Reading a nanobody interface one design at a time

A lone glycine, a residue with no side chain and an uncommon guest in helices, sits in the helical site considered here. The target is a DUF3618 domain-containing protein from Streptomyces, and the binder is a 126-residue nanobody. Every structure and binding effect below is computed, not measured.

Target sequence: MTRKKFKDMQTPEQQHAAQQAHQLREAARSAEAEVQRLTAARRVVREGKAVPDFGPHSDRDRARVDQLQAGARDLRAAADKAERQKPKPKRRWF

Starting nanobody: QVQLQESGGGLVQPGSSLRLSCAASGFPFDDLYMHWVRQAPGKGPEWVSIIIGKSDYKNYATSVKGRFSISRDNPSKTLYLQMNSLRPEDSAVYYCARFDASGSSSSDNDLDFAYRGQGTQVTVSS

Modelled complex:
């Protein structure tokens, strides 16, 4: 599959951190998908014609978009922090 | 100052249900996202669930999806985790938490949220 196997030599702690980061990023993508749903165009009839009407379509939906965006940014920040775990110092190779 | 206090843990049999509570004070609870995280003995912390906004958006770790339900009651500033169909692998200390988006935590842990309580122990014994 890949020629580079450096990630396959990760410690159990590094593997756990990568799995947690993955789940957090998936949760963020799910929140972002809900934002896209709330902001998607819909068709409305105006003067007898169907025209696009872009969201959000209510004050409640607008507030929810703001909250979802903030939560998604936080989930992505938490995922990035989880991956920046400092390794323990290794013995020098010389 | 920010305070979080978890409760509702205990020793239960597999297949049982428990409801965890988290009493919050010292911050504007209603508009902030909240997390549940857990830590089993000898393991790193594991993210469990998030609730965003006024209880409208929720998400879960794959291992608990369909069994756990996060909720909040903003007037009482309380966060909940309903845990159904409990399994031995759910045994852990459970924490409610806030993530500090500034990223200023000095901890070396990958899921060290800036604020969390003392935790509540859940033990599922076969």
């Amino acid at each position: 599959m890949t020629r580079k196997k450096f990630k396959d030599m990760q410690t159990p702690e590094q593997q756990h951190a990568a799995q947690q980061a993955h789940q957090l990023r998936e949760a963020a993508r799910s929140a972002e998908a809900e934002v896209q749903r709330l902001t998607a165009a819909r068709r409305v009839v105006r003067e007898g014609k169907a025209v696009p009407d872009f969201g959000p379509h209510s004050d409640r939906d607008r507030a929810r978009v703001d909250q979802l965006q903030a939560g998604a940014r936080d989930l992505r920040a938490a995922a990035d922090k989880a991956e920046r775990q400092k390794p323990k110092p290794k013995r020098r190779w010389f | 100052q920010v305070q979080l206090q978890e409760s509702g843990g205990g020793l239960v049999q597999p297949g049982s249900s428990l409801r965890l509570s988290c009493a919050a004070s010292g911050f504007p609870f209603d508009d902030l996202y909240m997390h549940w995280v857990r830590q089993a003995p000898g393991k790193g912390p594991e993210w469990v669930s998030i609730i965003i906004g006024k209880s409208d958006y929720k998400n879960y770790a794959t291992s608990v999806k369909g069994r756990f339900s996060i909720s909040r009651d903003n007037p009482s500033k309380t966060l909940y985790l309903q845990m159904n169909s409990l399994r031995p692998e759910d045994s852990a200390v459970y924490y409610c938490a806030r993530f500090d988006a500034s990223g200023s935590s000095s901890s070396d842990n990958d899921l060290d949220f800036a604020y969390r309580g003392q935790g509540t122990q859940v033990t599922v014994s076969s």

That glycine is target Gly71. Numbering runs sequentially along each chain, without an antibody scheme. Mutations are always in the binder, and each design is made from, and compared with, the incumbent, the best design so far.

What is Y57I, in CDR2, likely to do to binding? Prediction: diminish it. An aromatic ring gives way to a smaller, branched side chain. Neither this design nor the start can be placed reliably on the target, so contacts cannot explain the loss.

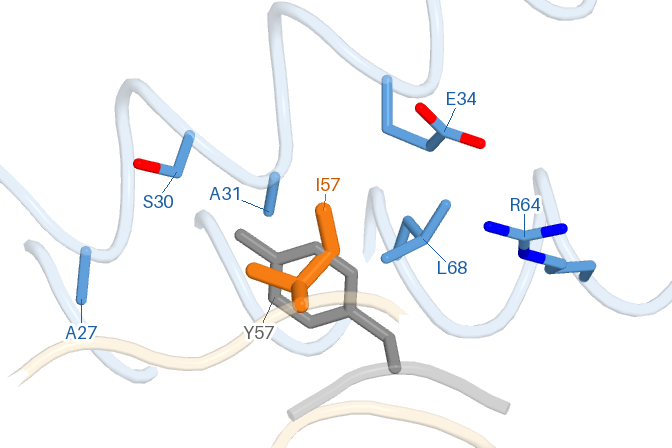
Y57I near target Ser30, Ala31 and Leu68, with the old side chain gray, the new one orange and target residues blue. Each close-up shows one of several predicted models, with close polar atoms joined by dashes; the text counts only contacts that most of the models share.

What is the expected effect of Y57H together with F99Y in CDR3? Prediction: little or none, so the start remains the incumbent. Both positions keep a ring and become more polar, but the binding geometry is still uncertain.

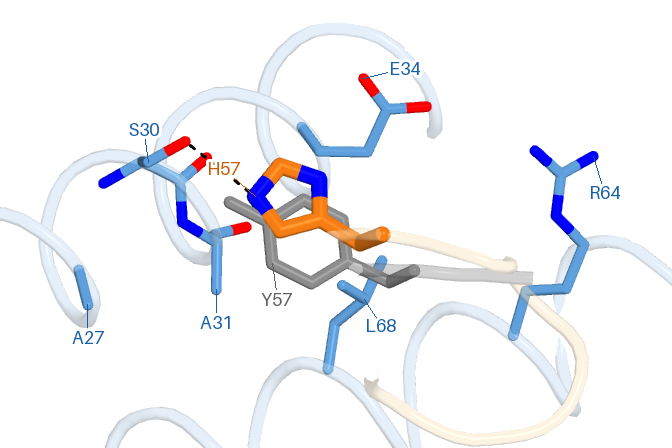
Y57H beside target Ser30, Ala31 and Leu68.

Could D56Q in CDR2 and N109Y in CDR3 boost affinity? Prediction: no, they likely reduce it. One removes a negative charge and the other adds bulk. With no dependable pose, the cause stays open.

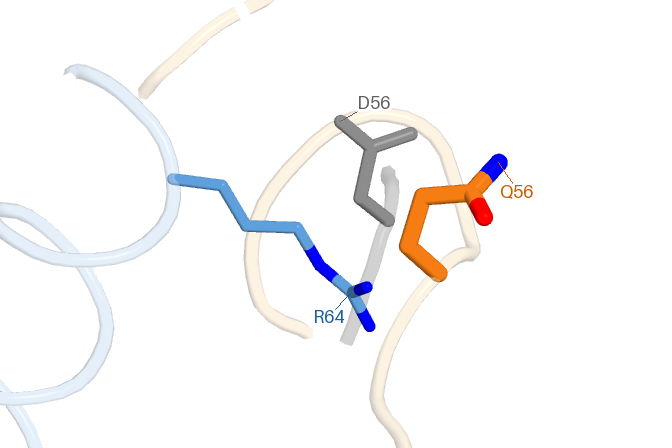
D56Q beside target Arg64.

Do G53K and D56E, both in CDR2, make a weaker binder? Prediction: yes, weaker. A flexible glycine becomes a long, charged residue, and the nearby acid lengthens. Again there are no trustworthy contacts to interpret.

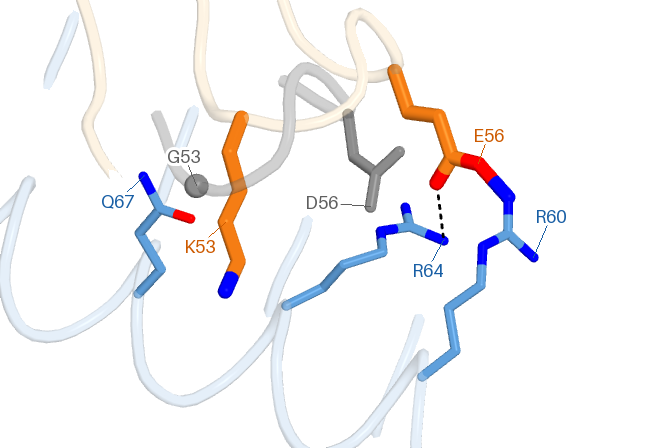
G53K and D56E with target Arg60, Arg64 and Gln67.

Does D112G, in CDR3, compromise binding? Prediction: it doesn't; it greatly strengthens it, and this design becomes the incumbent. The nanobody now takes a well-defined pose, although Gly112 only grazes target Lys81. The benefit probably comes from removing an ill-fitting aspartate or letting the loop bend differently.

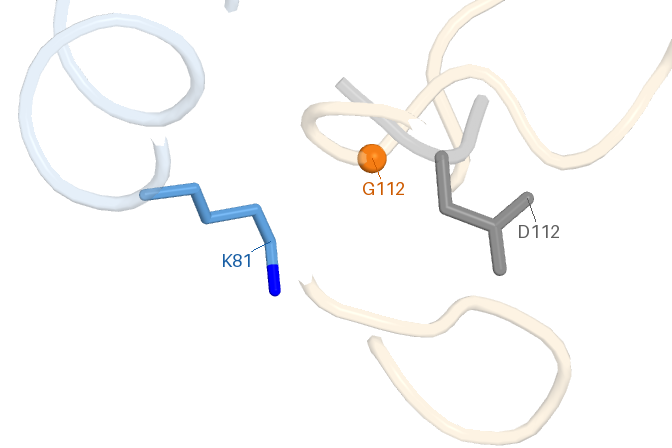
D112G near target Lys81, with the earlier binder superimposed on the variant's pose.

What are Y57I and the CDR3 mutation L111F likely to do to binding? Prediction: diminish it sharply. In the incumbent, Tyr57 hydrogen-bonds to target Ser30 and the backbone of Ala27 and Ala31, and lies against Ser30, Ala31 and Leu68. Binder Leu111 rests on target Gln20 and Ala82. The variant has no reliable pose, and Y57I is a suspect, having already done harm alone.

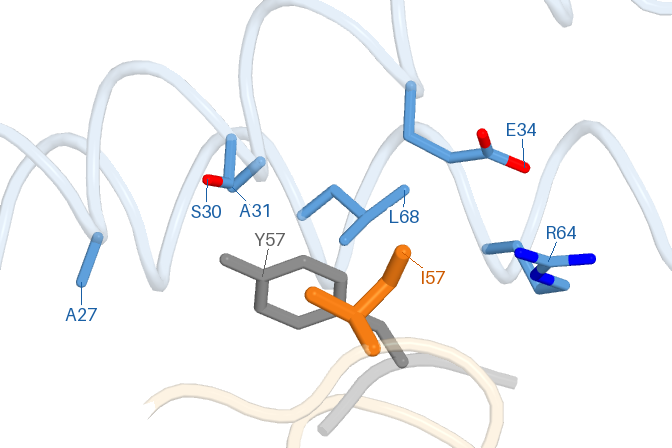
Y57I among target Ala27, Ser30, Ala31 and Leu68.

In short, what effect should A101E in CDR3 have? Prediction: it is expected to diminish binding. Ala101 just brushes target Asp74, whereas the glutamate finds no lasting partner. Repulsion between the two acids is a plausible reason.

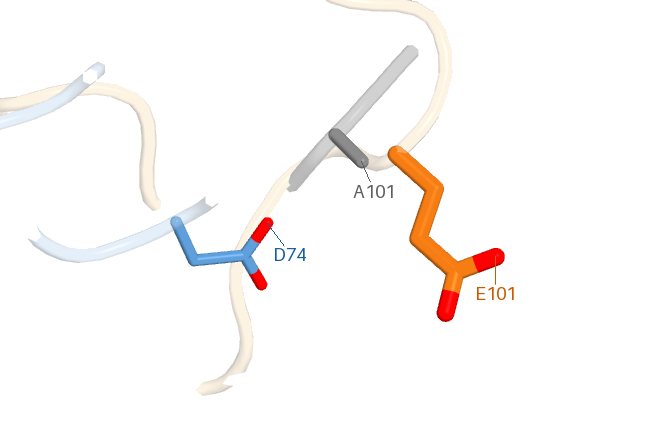
A101E beside target Asp74.

Could D56I with L111F raise affinity? Prediction: no, it likely falls. Asp56 forms salt bridges with target Arg60 and Arg64, while isoleucine makes no steady contact. Phe111 keeps leucine's partners, target Gln20 and Ala82. Lost charge pairing may explain the drop, though binder Tyr33 and His35 also lose contacts, and Pro45 shifts its backbone hydrogen bond from target Gln20 to His16.

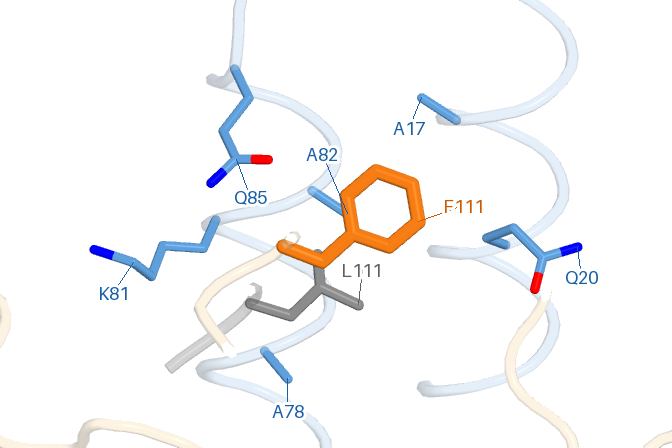
L111F with target Gln20, Ala82 and Gln85.

Does L111T make this a weaker binder? Prediction: yes, far weaker. Leucine's packing against target Gln20 and Ala82 gives way to an uncertain pose. Threonine is probably too short and polar for a spot that both leucine and phenylalanine can cover.

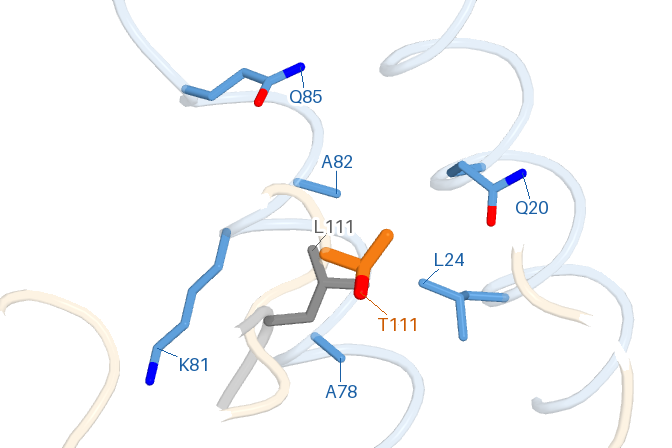
L111T with target Gln20, Leu24 and Ala82.

Do Y57E and the CDR3 mutation D110E compromise binding? Prediction: yes, severely, and no clear pose remains. Asp110 only skims target Gln85, while Tyr57 covers the nonpolar Ala31 and Leu68. Putting a charge against that patch seems the likelier cause, although the mutations are not separated.

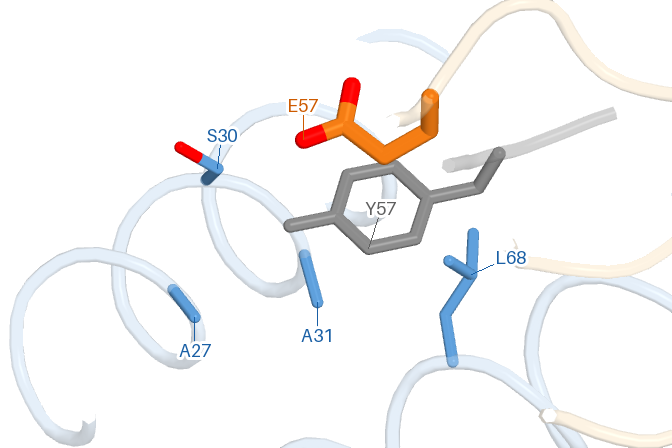
Y57E among target Ala27, Ser30, Ala31 and Leu68.

What is the CDR2 pair I52Y and Y57F likely to do? Prediction: enhance binding, and both join D112G in the incumbent. Tyr52 keeps isoleucine's contacts with target Gln67 and Leu68 and also reaches Gly71, where the absent side chain leaves room for a ring. Phe57 gives up tyrosine's hydrogen bonds but retains its packing and adds target Glu34. The hydroxyl at 57 thus looks dispensable, though the gain belongs to the pair.

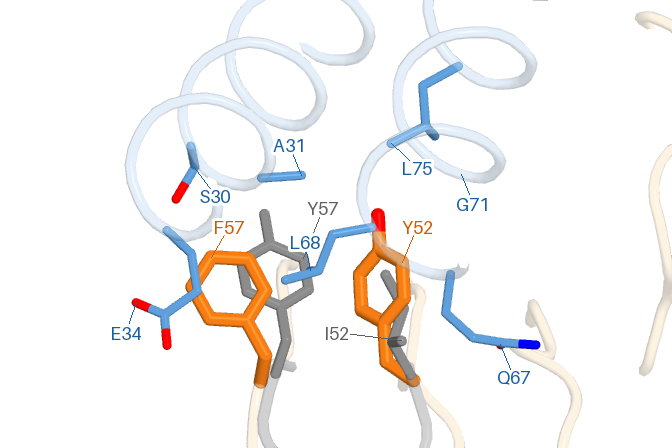
I52Y and Y57F with target Ala31, Glu34, Gln67, Leu68 and Gly71.

What is the expected effect of Y52S? Prediction: greatly diminished binding. Without the ring across target Gln67, Leu68 and Gly71, the nanobody no longer settles into a clear position. Serine presumably lacks the nonpolar bulk that tyrosine and isoleucine both supply.

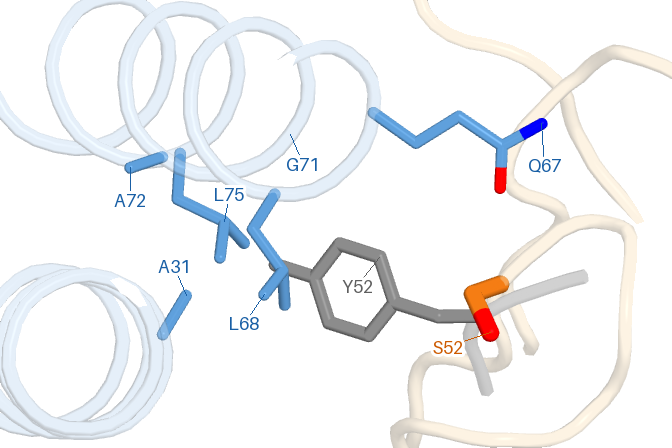
Y52S facing target Gln67, Leu68 and Gly71.

Could I50Y in CDR2, together with G112D, boost affinity? Prediction: no, it likely drops steeply. Ile50 and Gly112 make only glancing contact with target Leu75 and Lys81, respectively, yet the pose becomes unreliable. Restoring Asp112 could account for that, given the earlier single mutation, so Tyr50 cannot be judged separately.

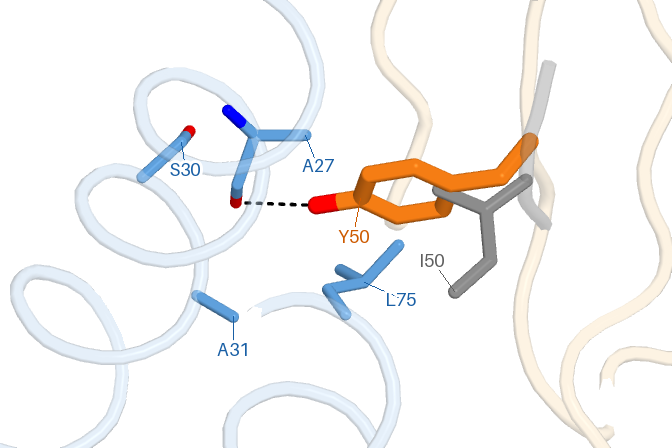
I50Y near target Ala27, Ala31 and Leu75.

Do F57L and F99Y make a weaker binder? Prediction: no, a stronger one, which becomes the incumbent. Leu57 keeps to the nonpolar target residues Ala31 and Leu68, letting go of Ser30 and Glu34. Tyr99 lies on target Asp74, Ala77 and Ala78, as phenylalanine does, but leaves Lys81.

These local changes do not explain the gain. The nanobody may seat better overall, since its Tyr33 now meets target Gln67, while its Lys54 adds packing on Ala63 and a backbone hydrogen bond to Arg64.

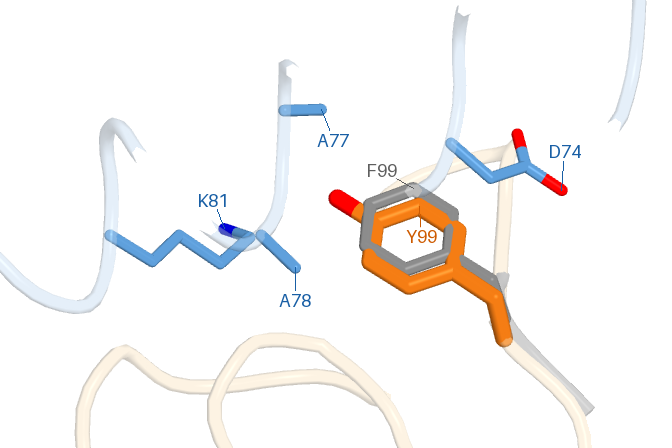
F99Y with target Asp74, Ala77, Ala78 and Lys81.

Do Y52I and K54Y, both in CDR2, compromise binding? Prediction: yes, binding suffers. Ile52 falls short of target Gly71. Tyr54 keeps none of lysine's packing on target Ala63, Arg64 and Gln67, nor its backbone hydrogen bonds to the latter two. Either loss could matter, and contacts also shift elsewhere.

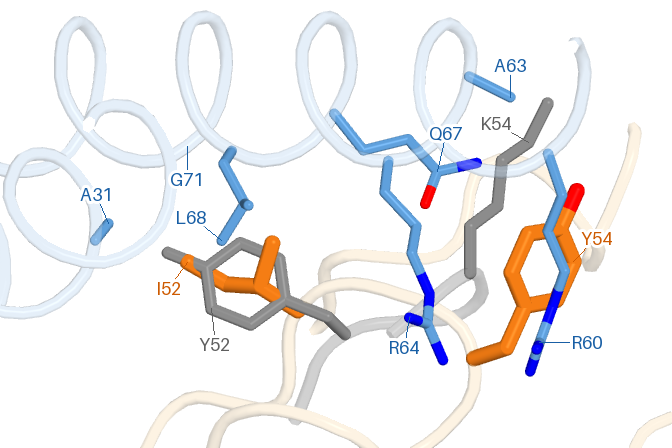
Y52I and K54Y with target Ala63, Arg64, Gln67 and Gly71.

What are K58T in CDR2 and Y99F likely to do to binding? Prediction: next to nothing, so the incumbent stays. Neither residue at 58 holds the target steadily. Phe99 regains target Lys81, while backbone hydrogen bonds to His16 and Gln85 disappear elsewhere. Either ring appears acceptable at 99, a caution against crediting the earlier gain to F99Y alone.

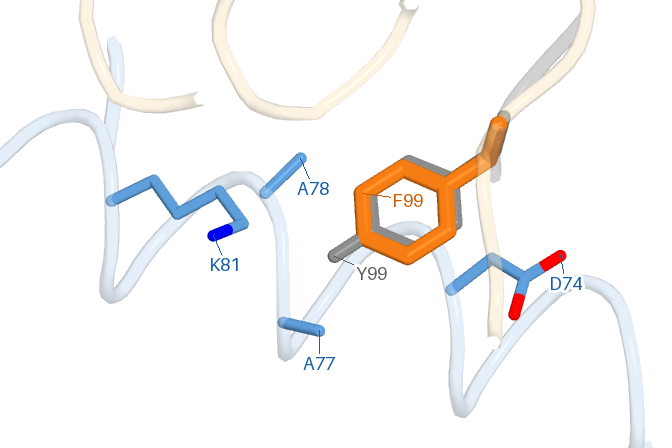
Y99F with target Asp74, Ala77, Ala78 and Lys81.

What effect is expected from Y99G and D108S, both in CDR3? Prediction: a large loss of binding, with no dependable pose. Glycine removes the ring covering target Asp74, Ala77 and Ala78. Serine removes the charge that lets binder Asp108 form salt bridges with target Lys81 and Arg84. Both are plausible causes, and their shares are unknown.

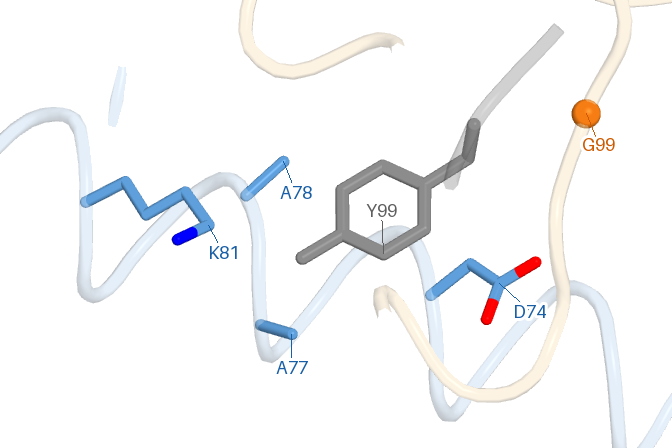
Y99G near target Asp74, Ala77 and Ala78, with the variant superimposed on the earlier design's pose.

The best design overall carries I52Y, Y57L, F99Y and D112G. It has a confidently modelled interface and is predicted to bind far better than the start.

Final nanobody: QVQLQESGGGLVQPGSSLRLSCAASGFPFDDLYMHWVRQAPGKGPEWVSIIYGKSDLKNYATSVKGRFSISRDNPSKTLYLQMNSLRPEDSAVYYCARYDASGSSSSDNDLGFAYRGQGTQVTVSS

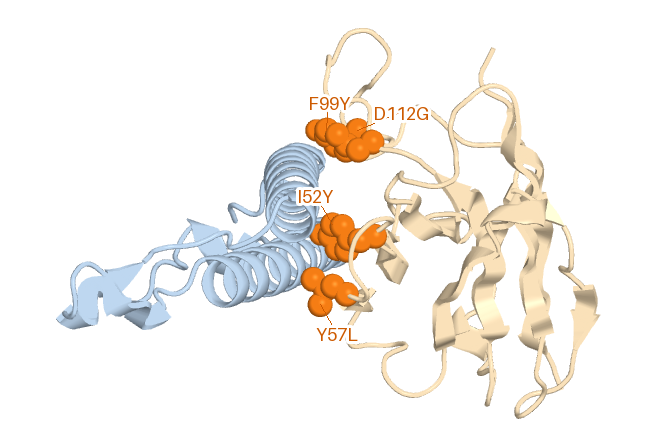
The whole final complex, with the target pale blue, the binder pale orange and the side chains that differ from the start as orange spheres.

Against this target, the predictions favor nonpolar bulk laid over small helical residues. Binder position 52 does best with tyrosine reaching target Gly71, and 99 takes tyrosine or phenylalanine over Ala77 and Ala78. Position 57 suits leucine or an aromatic ring against target Ala31 and Leu68, and 111 suits leucine against Ala82. Glycine is strongly favored over aspartate at 112.

The predictions also favor keeping binder Lys54 along target Ala63, Arg64 and Gln67, Asp56 near the target's arginines, and Asp108 paired with Lys81 and Arg84, although that evidence comes from paired mutations. Binder Tyr33, Trp47 and Phe113 also support the modelled interface but are never varied. The changes to avoid are small polar residues at 52 or 111, isoleucine at 57, glutamate at 101 and aspartate at 112, and probably glutamate at 57 or loss of the ring at 99.